# A nanobody against ribosomal protein uS9

A glutamate on one helix of uS9, a small ribosomal subunit protein from Elusimicrobiota, marked the site in this case. Beside it lay a largely nonpolar patch formed by helices and an adjoining loop.

Target sequence: MGKNEAVRATGRRKNAIAQVRVLPKGEGKITVNAKPVEIYFNGLPHQVRDVRSPLEVIESAKGNDYVVKVIGGGISGQAGAARHAIARALVKVDEKNKKALKAAGFLTRDPRMVERKKSGQPKARKRFQYSKR

Starting nanobody: QVKLQESGGGLVQPGESLTLSCAVSVRLSTVHKMGWYRQAPGKQREMVASIAIDGITKYLDSVKGRFTVSRDNTKNTVKLQMNSLKPEDTAIYYCNAKRYRNGRESEYWGQGTQVTVSS

Every structure and binding effect described here was computed, not measured. Numbering runs sequentially along each chain.

Initially, the binder's Lys33 and Lys58 formed salt bridges with that glutamate, Glu59, while its Asp54 hydrogen-bonded to the target's Ser60 and nearby backbone. The binder's Tyr100 lay on the nonpolar patch. Each step altered the best design so far, called the parent.

## 1. K33S

With K33S, the binder likely ranked far below the parent. In CDR1, Lys33 had paired with the target's Glu59, despite the like charge of its Lys62 nearby. Short, neutral serine made no steady contact, and small gains by the binder's His32 and Asp54 apparently could not replace the salt bridge.

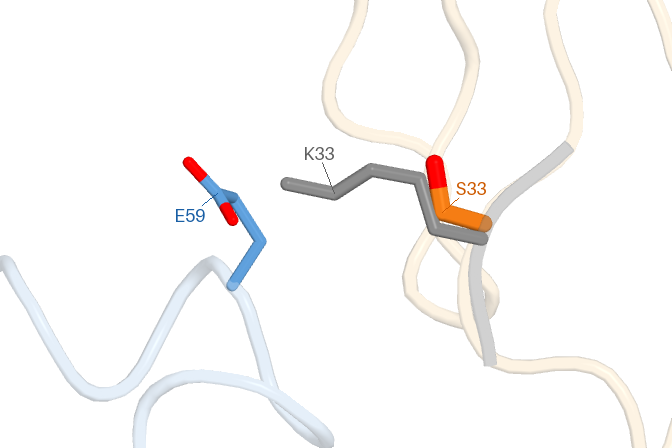
K33S beside the target's Glu59, with the old side chain gray, the new one orange and target residues blue. Throughout, dashed lines are the polar contacts of just the one model drawn; a bond that most other predictions lack is treated as absent in the text.

## 2. K58H

Predicted binding for K58H was about equal to the parent's. This CDR2 swap traded a salt bridge to the target's Glu59 for a hydrogen bond, which seemed an adequate substitute here. The parent kept Lys58.

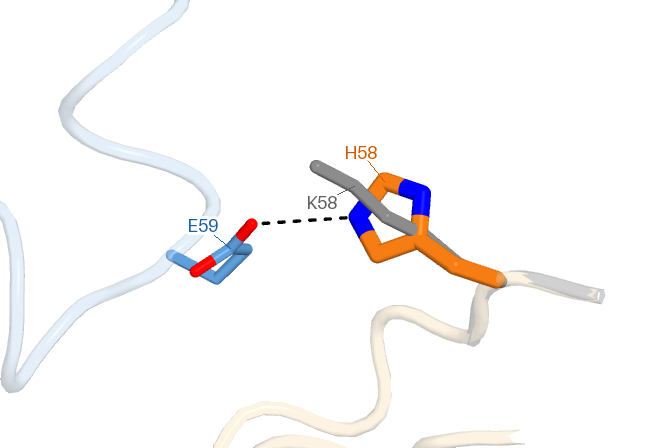
K58H and the target's Glu59, with the old binder laid onto the new pose.

## 3. Y100F

The swap Y100F brought a predicted improvement. Phenylalanine at this CDR3 position preserved tyrosine's contacts with the target's Ser53, Val57, Ala104 and Phe106, and added Glu56. Shedding the hydroxyl probably let the ring settle without burying a polar group. This design became the parent.

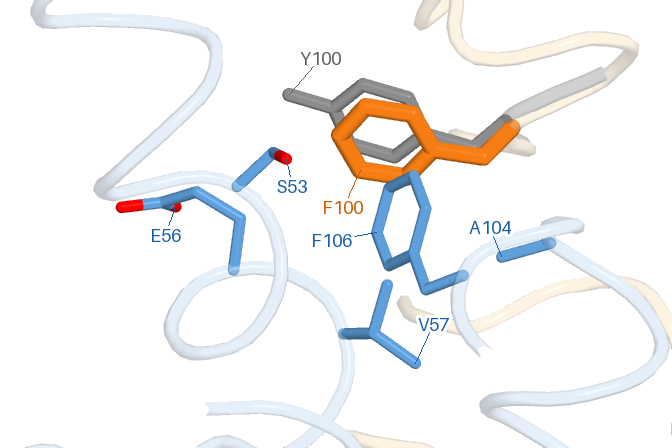
Y100F with the target's Ser53, Glu56, Val57, Ala104 and Phe106, the old binder superposed on the new pose.

## 4. I53V, R101V, G103S and E105D

With I53V, R101V, G103S and E105D together, modelled binding deteriorated. The binder's Val53 still met the target's Ala100, position 101 remained without steady contact, and Ser103, like glycine, only grazed the surface. Asp105 even escaped a repulsion from the target's Glu56. The contacts did not explain the decline, and all four swaps were dropped.

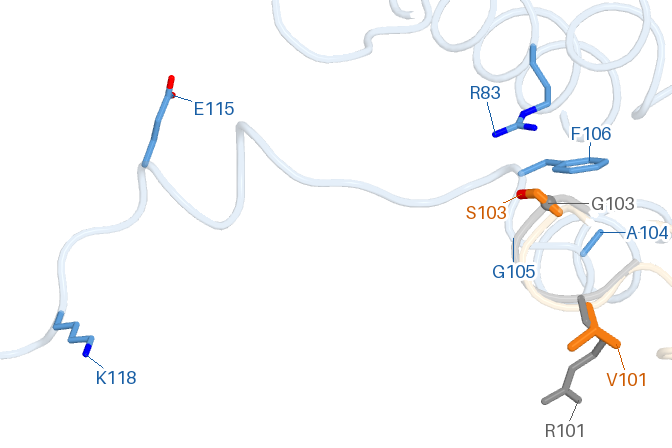
G103S and R101V, with target residues including Arg83, Ala104, Gly105 and Phe106.

## 5. G103M

G103M gave a tighter predicted binder than the parent. Where glycine in CDR3 had scarcely reached the target, methionine rested against its Arg83, Gly105 and Phe106 and made a backbone-to-backbone hydrogen bond with its Ala104. The flexible, nonpolar chain probably filled unused space. Met103 was carried forward.

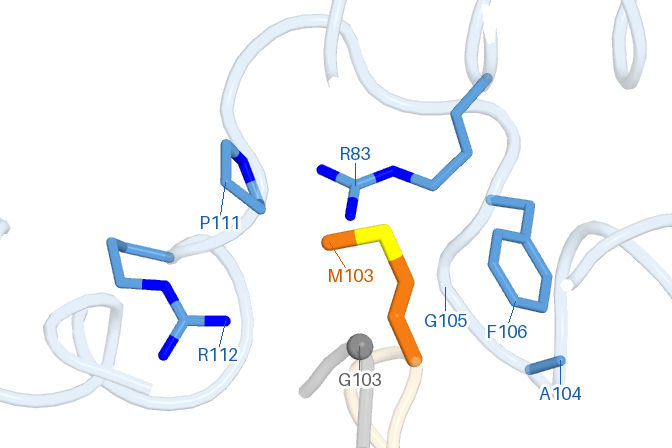
G103M among the target's Arg83, Ala104, Gly105 and Phe106.

## 6. F100L

As for F100L, the binder was predicted to bind far worse. Leucine held the target's Val57, Ala104 and Phe106 but lost Ser53 and Glu56, and the binder's Met103 slipped off the target's Gly105. Hydrophobicity alone seemed insufficient without the ring's broad face, and Phe100 stayed.

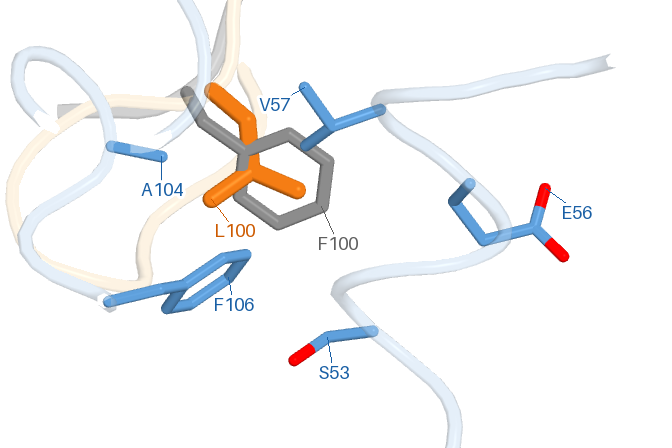
F100L facing the target's Ser53, Glu56, Val57, Ala104 and Phe106.

## 7. M103N

With M103N, the binder likely fell below the parent. Asparagine hydrogen-bonded to the target's Arg83 but gave up methionine's packing and the backbone bond to the target's Ala104. One polar contact apparently did not repay those losses.

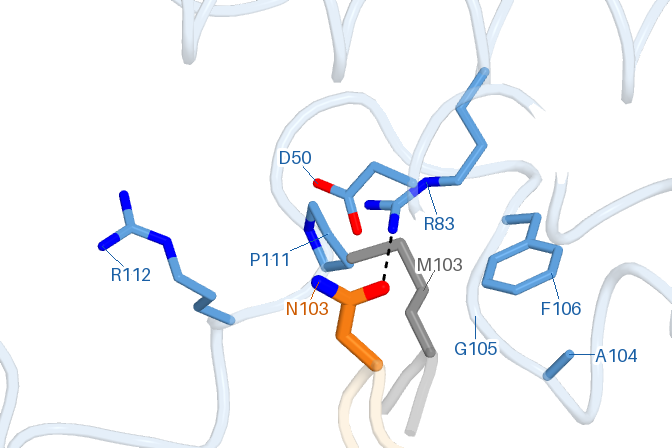
M103N near the target's Arg83, Ala104, Gly105 and Phe106.

## 8. R104G

Computed binding for R104G was far weaker than the parent's. Neither residue at this CDR3 position touched the target steadily, yet the neighboring Met103 lost its backbone bond to the target's Ala104. Glycine may have loosened the loop, so that the effect was indirect. Arg104 was retained.

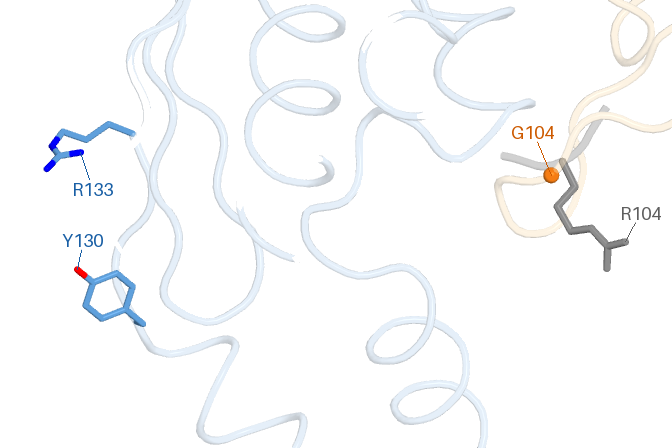
R104G shown with the target's Tyr130 and Arg133.

## 9. F100Y

The swap F100Y produced a predicted decline. Restoring the hydroxyl again cost the contact with the target's Glu56, while the ring's other contacts survived. The preference for phenylalanine thus held with the binder's Met103 in place.

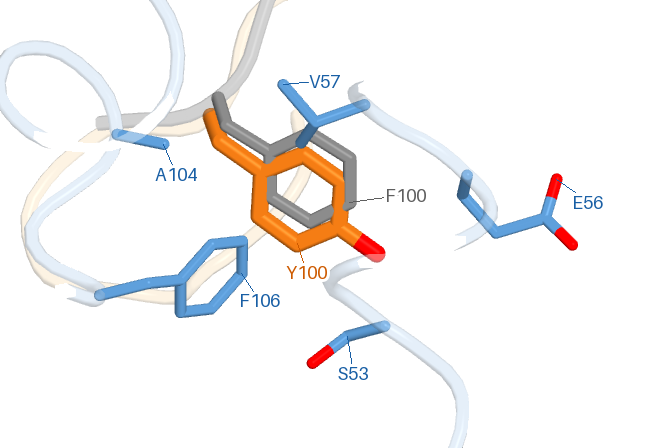
F100Y against the target's Ser53, Glu56, Val57, Ala104 and Phe106.

## 10. M103D

With M103D, modelled binding worsened. Aspartate formed a salt bridge with the target's Arg83, but methionine's packing and backbone bond disappeared, and the binder's Glu105 came near the like-charged Glu56 of the target. As with asparagine, covering this surface appeared to matter more than pairing with its arginine.

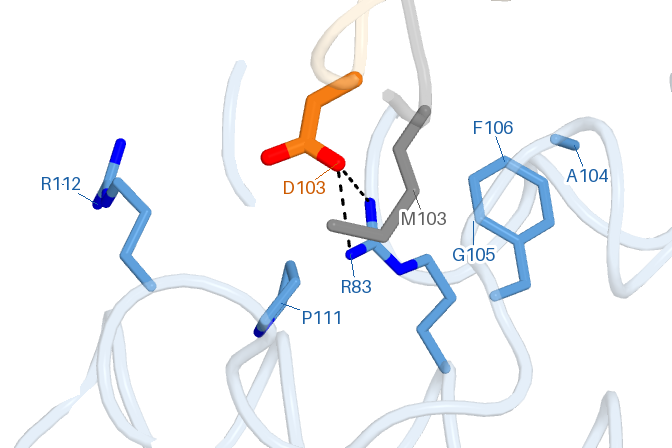
M103D beside the target's Arg83, Ala104, Gly105 and Phe106.

## 11. S29W, K33R, I53V and K98R

Combining S29W, K33R, I53V and K98R yielded a tighter predicted binder. In CDR1, Trp29 lay against the target's Lys99 and Ala103, where serine had only brushed Lys99, and Arg33 maintained the bridge to the target's Glu59. Val53 touched the target lightly, and Arg98 made no steady contact. Tryptophan's added surface was a plausible cause, though no swap was tested alone. All four entered the parent.

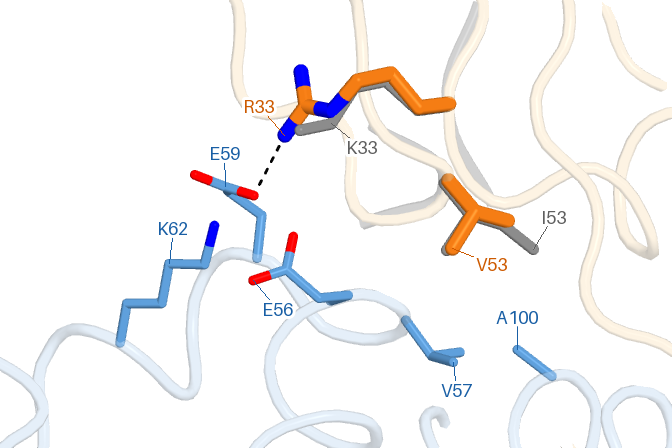
K33R and I53V with the target's Glu56, Val57, Glu59, Lys62 and Ala100.

## 12. W29M, T30N, F100Y and R104Y

As for W29M, T30N, F100Y and R104Y, the binder ended up with far poorer predicted binding. Met29 kept the target's Lys99 but lost its Ala103, which the binder's Asn30 now covered. Tyr100 gave up the target's Glu56, and Tyr104 found no steady partner. F100Y had been unfavorable alone, but its share here could not be separated. The parent stood.

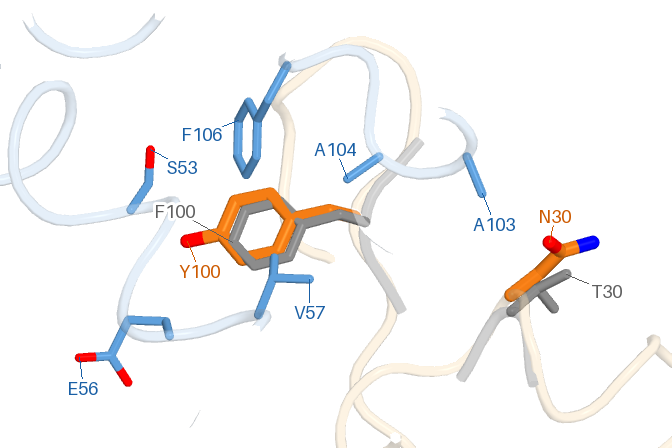
F100Y and T30N with target residues including Glu56, Val57, Ala103 and Phe106.

## 13. W29S, V53I, F100Y and M103T

With W29S, V53I, F100Y and M103T, the binder likely ranked well below the parent. Ser29 lost the target's Ala103, and Tyr100 its Glu56. Thr103 preserved the backbone bond but missed the target's Pro111, which methionine reached in this parent. The binder's Ile53 and Thr30 gained some packing, apparently too little to offset these combined losses.

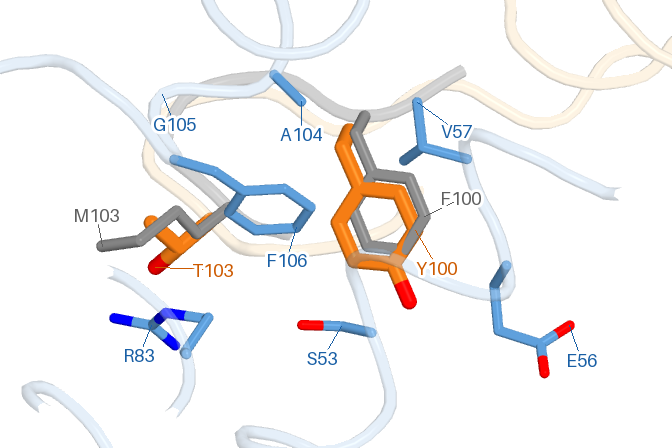
F100Y and M103T with target residues including Glu56, Val57, Arg83 and Phe106.

## 14. R33S, F100L, M103Y and R104Q

Predicted binding with R33S, F100L, M103Y and R104Q fell far short of the parent's. Ser33 abandoned the bridge to the target's Glu59, and Leu100 touched only its Val57 and Phe106. Tyr103 turned to the target's Asp50 and Arg83, hydrogen-bonding to the latter but losing the backbone bond, while Gln104 had no steady contact. Serine at 33 and leucine at 100 had each been costly alone, so little could be learned about the other swaps.

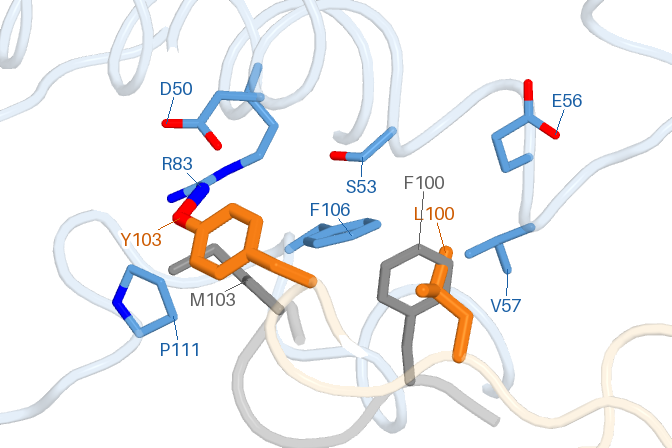
F100L and M103Y with target residues including Asp50, Val57, Arg83 and Phe106.

## 15. W29S, F100Y, M103T and S106G

The swaps W29S, F100Y, M103T and S106G led to a steep predicted decline. The variant could not be placed reliably on the target, leaving its contacts unknown. Three of the swaps altered packing residues and had appeared in step 13; the role of glycine at binder position 106 remained unresolved.

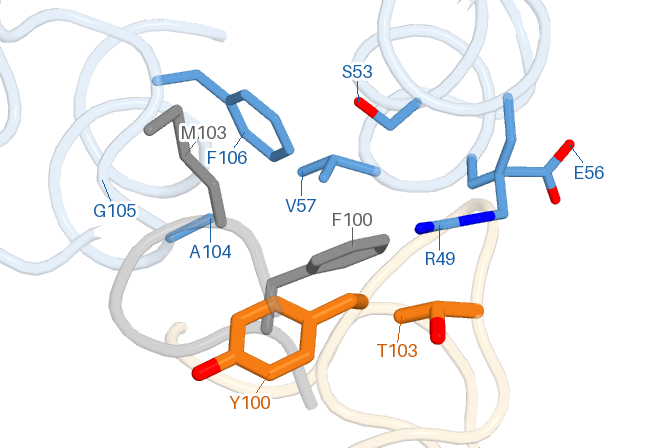
F100Y and M103T laid onto the earlier design's pose, with target residues including Glu56, Val57, Ala104 and Phe106.

## 16. N102Q

With N102Q, modelled binding was essentially unchanged. Glutamine in CDR3 lost asparagine's contact with the target's Met113 but kept the backbone hydrogen bond to its Ala104, suggesting that the main chain mattered more here. The parent retained Asn102.

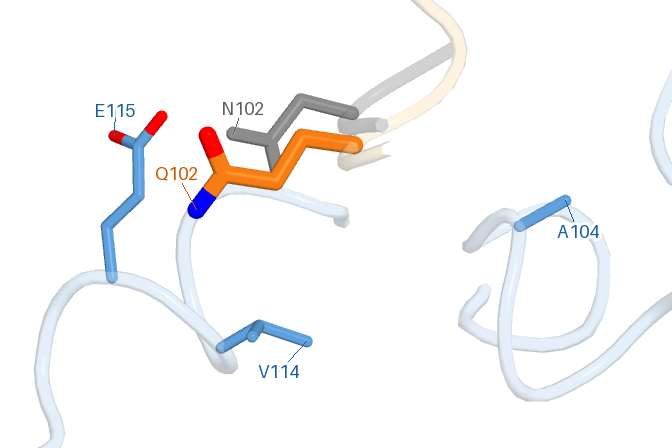
N102Q with the target's Ala104, Val114 and Glu115, the old binder overlaid on the new pose.

## 17. I56R

I56R made a looser predicted binder than the parent. Arginine in CDR2 lay against the target's Glu59 and Ser60, as isoleucine had, but formed no salt bridge. The contacts left the decline unexplained, although partly burying an unpaired charge may have contributed.

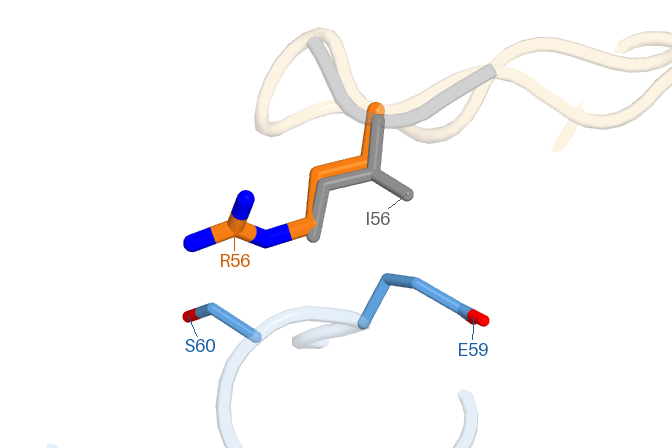
I56R next to the target's Glu59 and Ser60.

## What the target wants

The best design emerged from step 11, carrying S29W, K33R, I53V, K98R, Y100F and G103M. It was predicted to bind far better than the starting nanobody, with a confidently modelled interface.

Final nanobody: QVKLQESGGGLVQPGESLTLSCAVSVRLWTVHRMGWYRQAPGKQREMVASIAVDGITKYLDSVKGRFTVSRDNTKNTVKLQMNSLKPEDTAIYYCNARRFRNMRESEYWGQGTQVTVSS

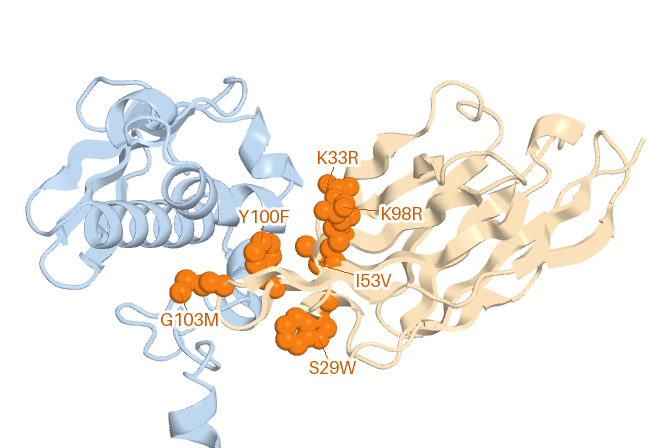
The final complex, with the target pale blue, the binder pale orange and side chains differing from the start as orange spheres.

The predictions favored a long, positive side chain at binder position 33 to pair with the target's Glu59. Around that glutamate, binder position 58 accepted lysine or histidine, position 56 preferred isoleucine to arginine, and Asp54 supplied hydrogen bonds, though it was never varied.

On the nonpolar patch, they favored phenylalanine at binder position 100, over the target's Val57 and Phe106, and methionine at 103, spanning the target's Arg83 to Pro111. Backbone bonds from binder residues 102 and 103 to the target's Ala104 accompanied this packing. Tryptophan at 29 looked useful, but only on evidence from combined swaps.

The binder changes to avoid, according to the predictions, were serine at 33, leucine or tyrosine at 100, short polar residues at 103, and glycine at 104, where even a residue without steady target contact appeared to support the interface.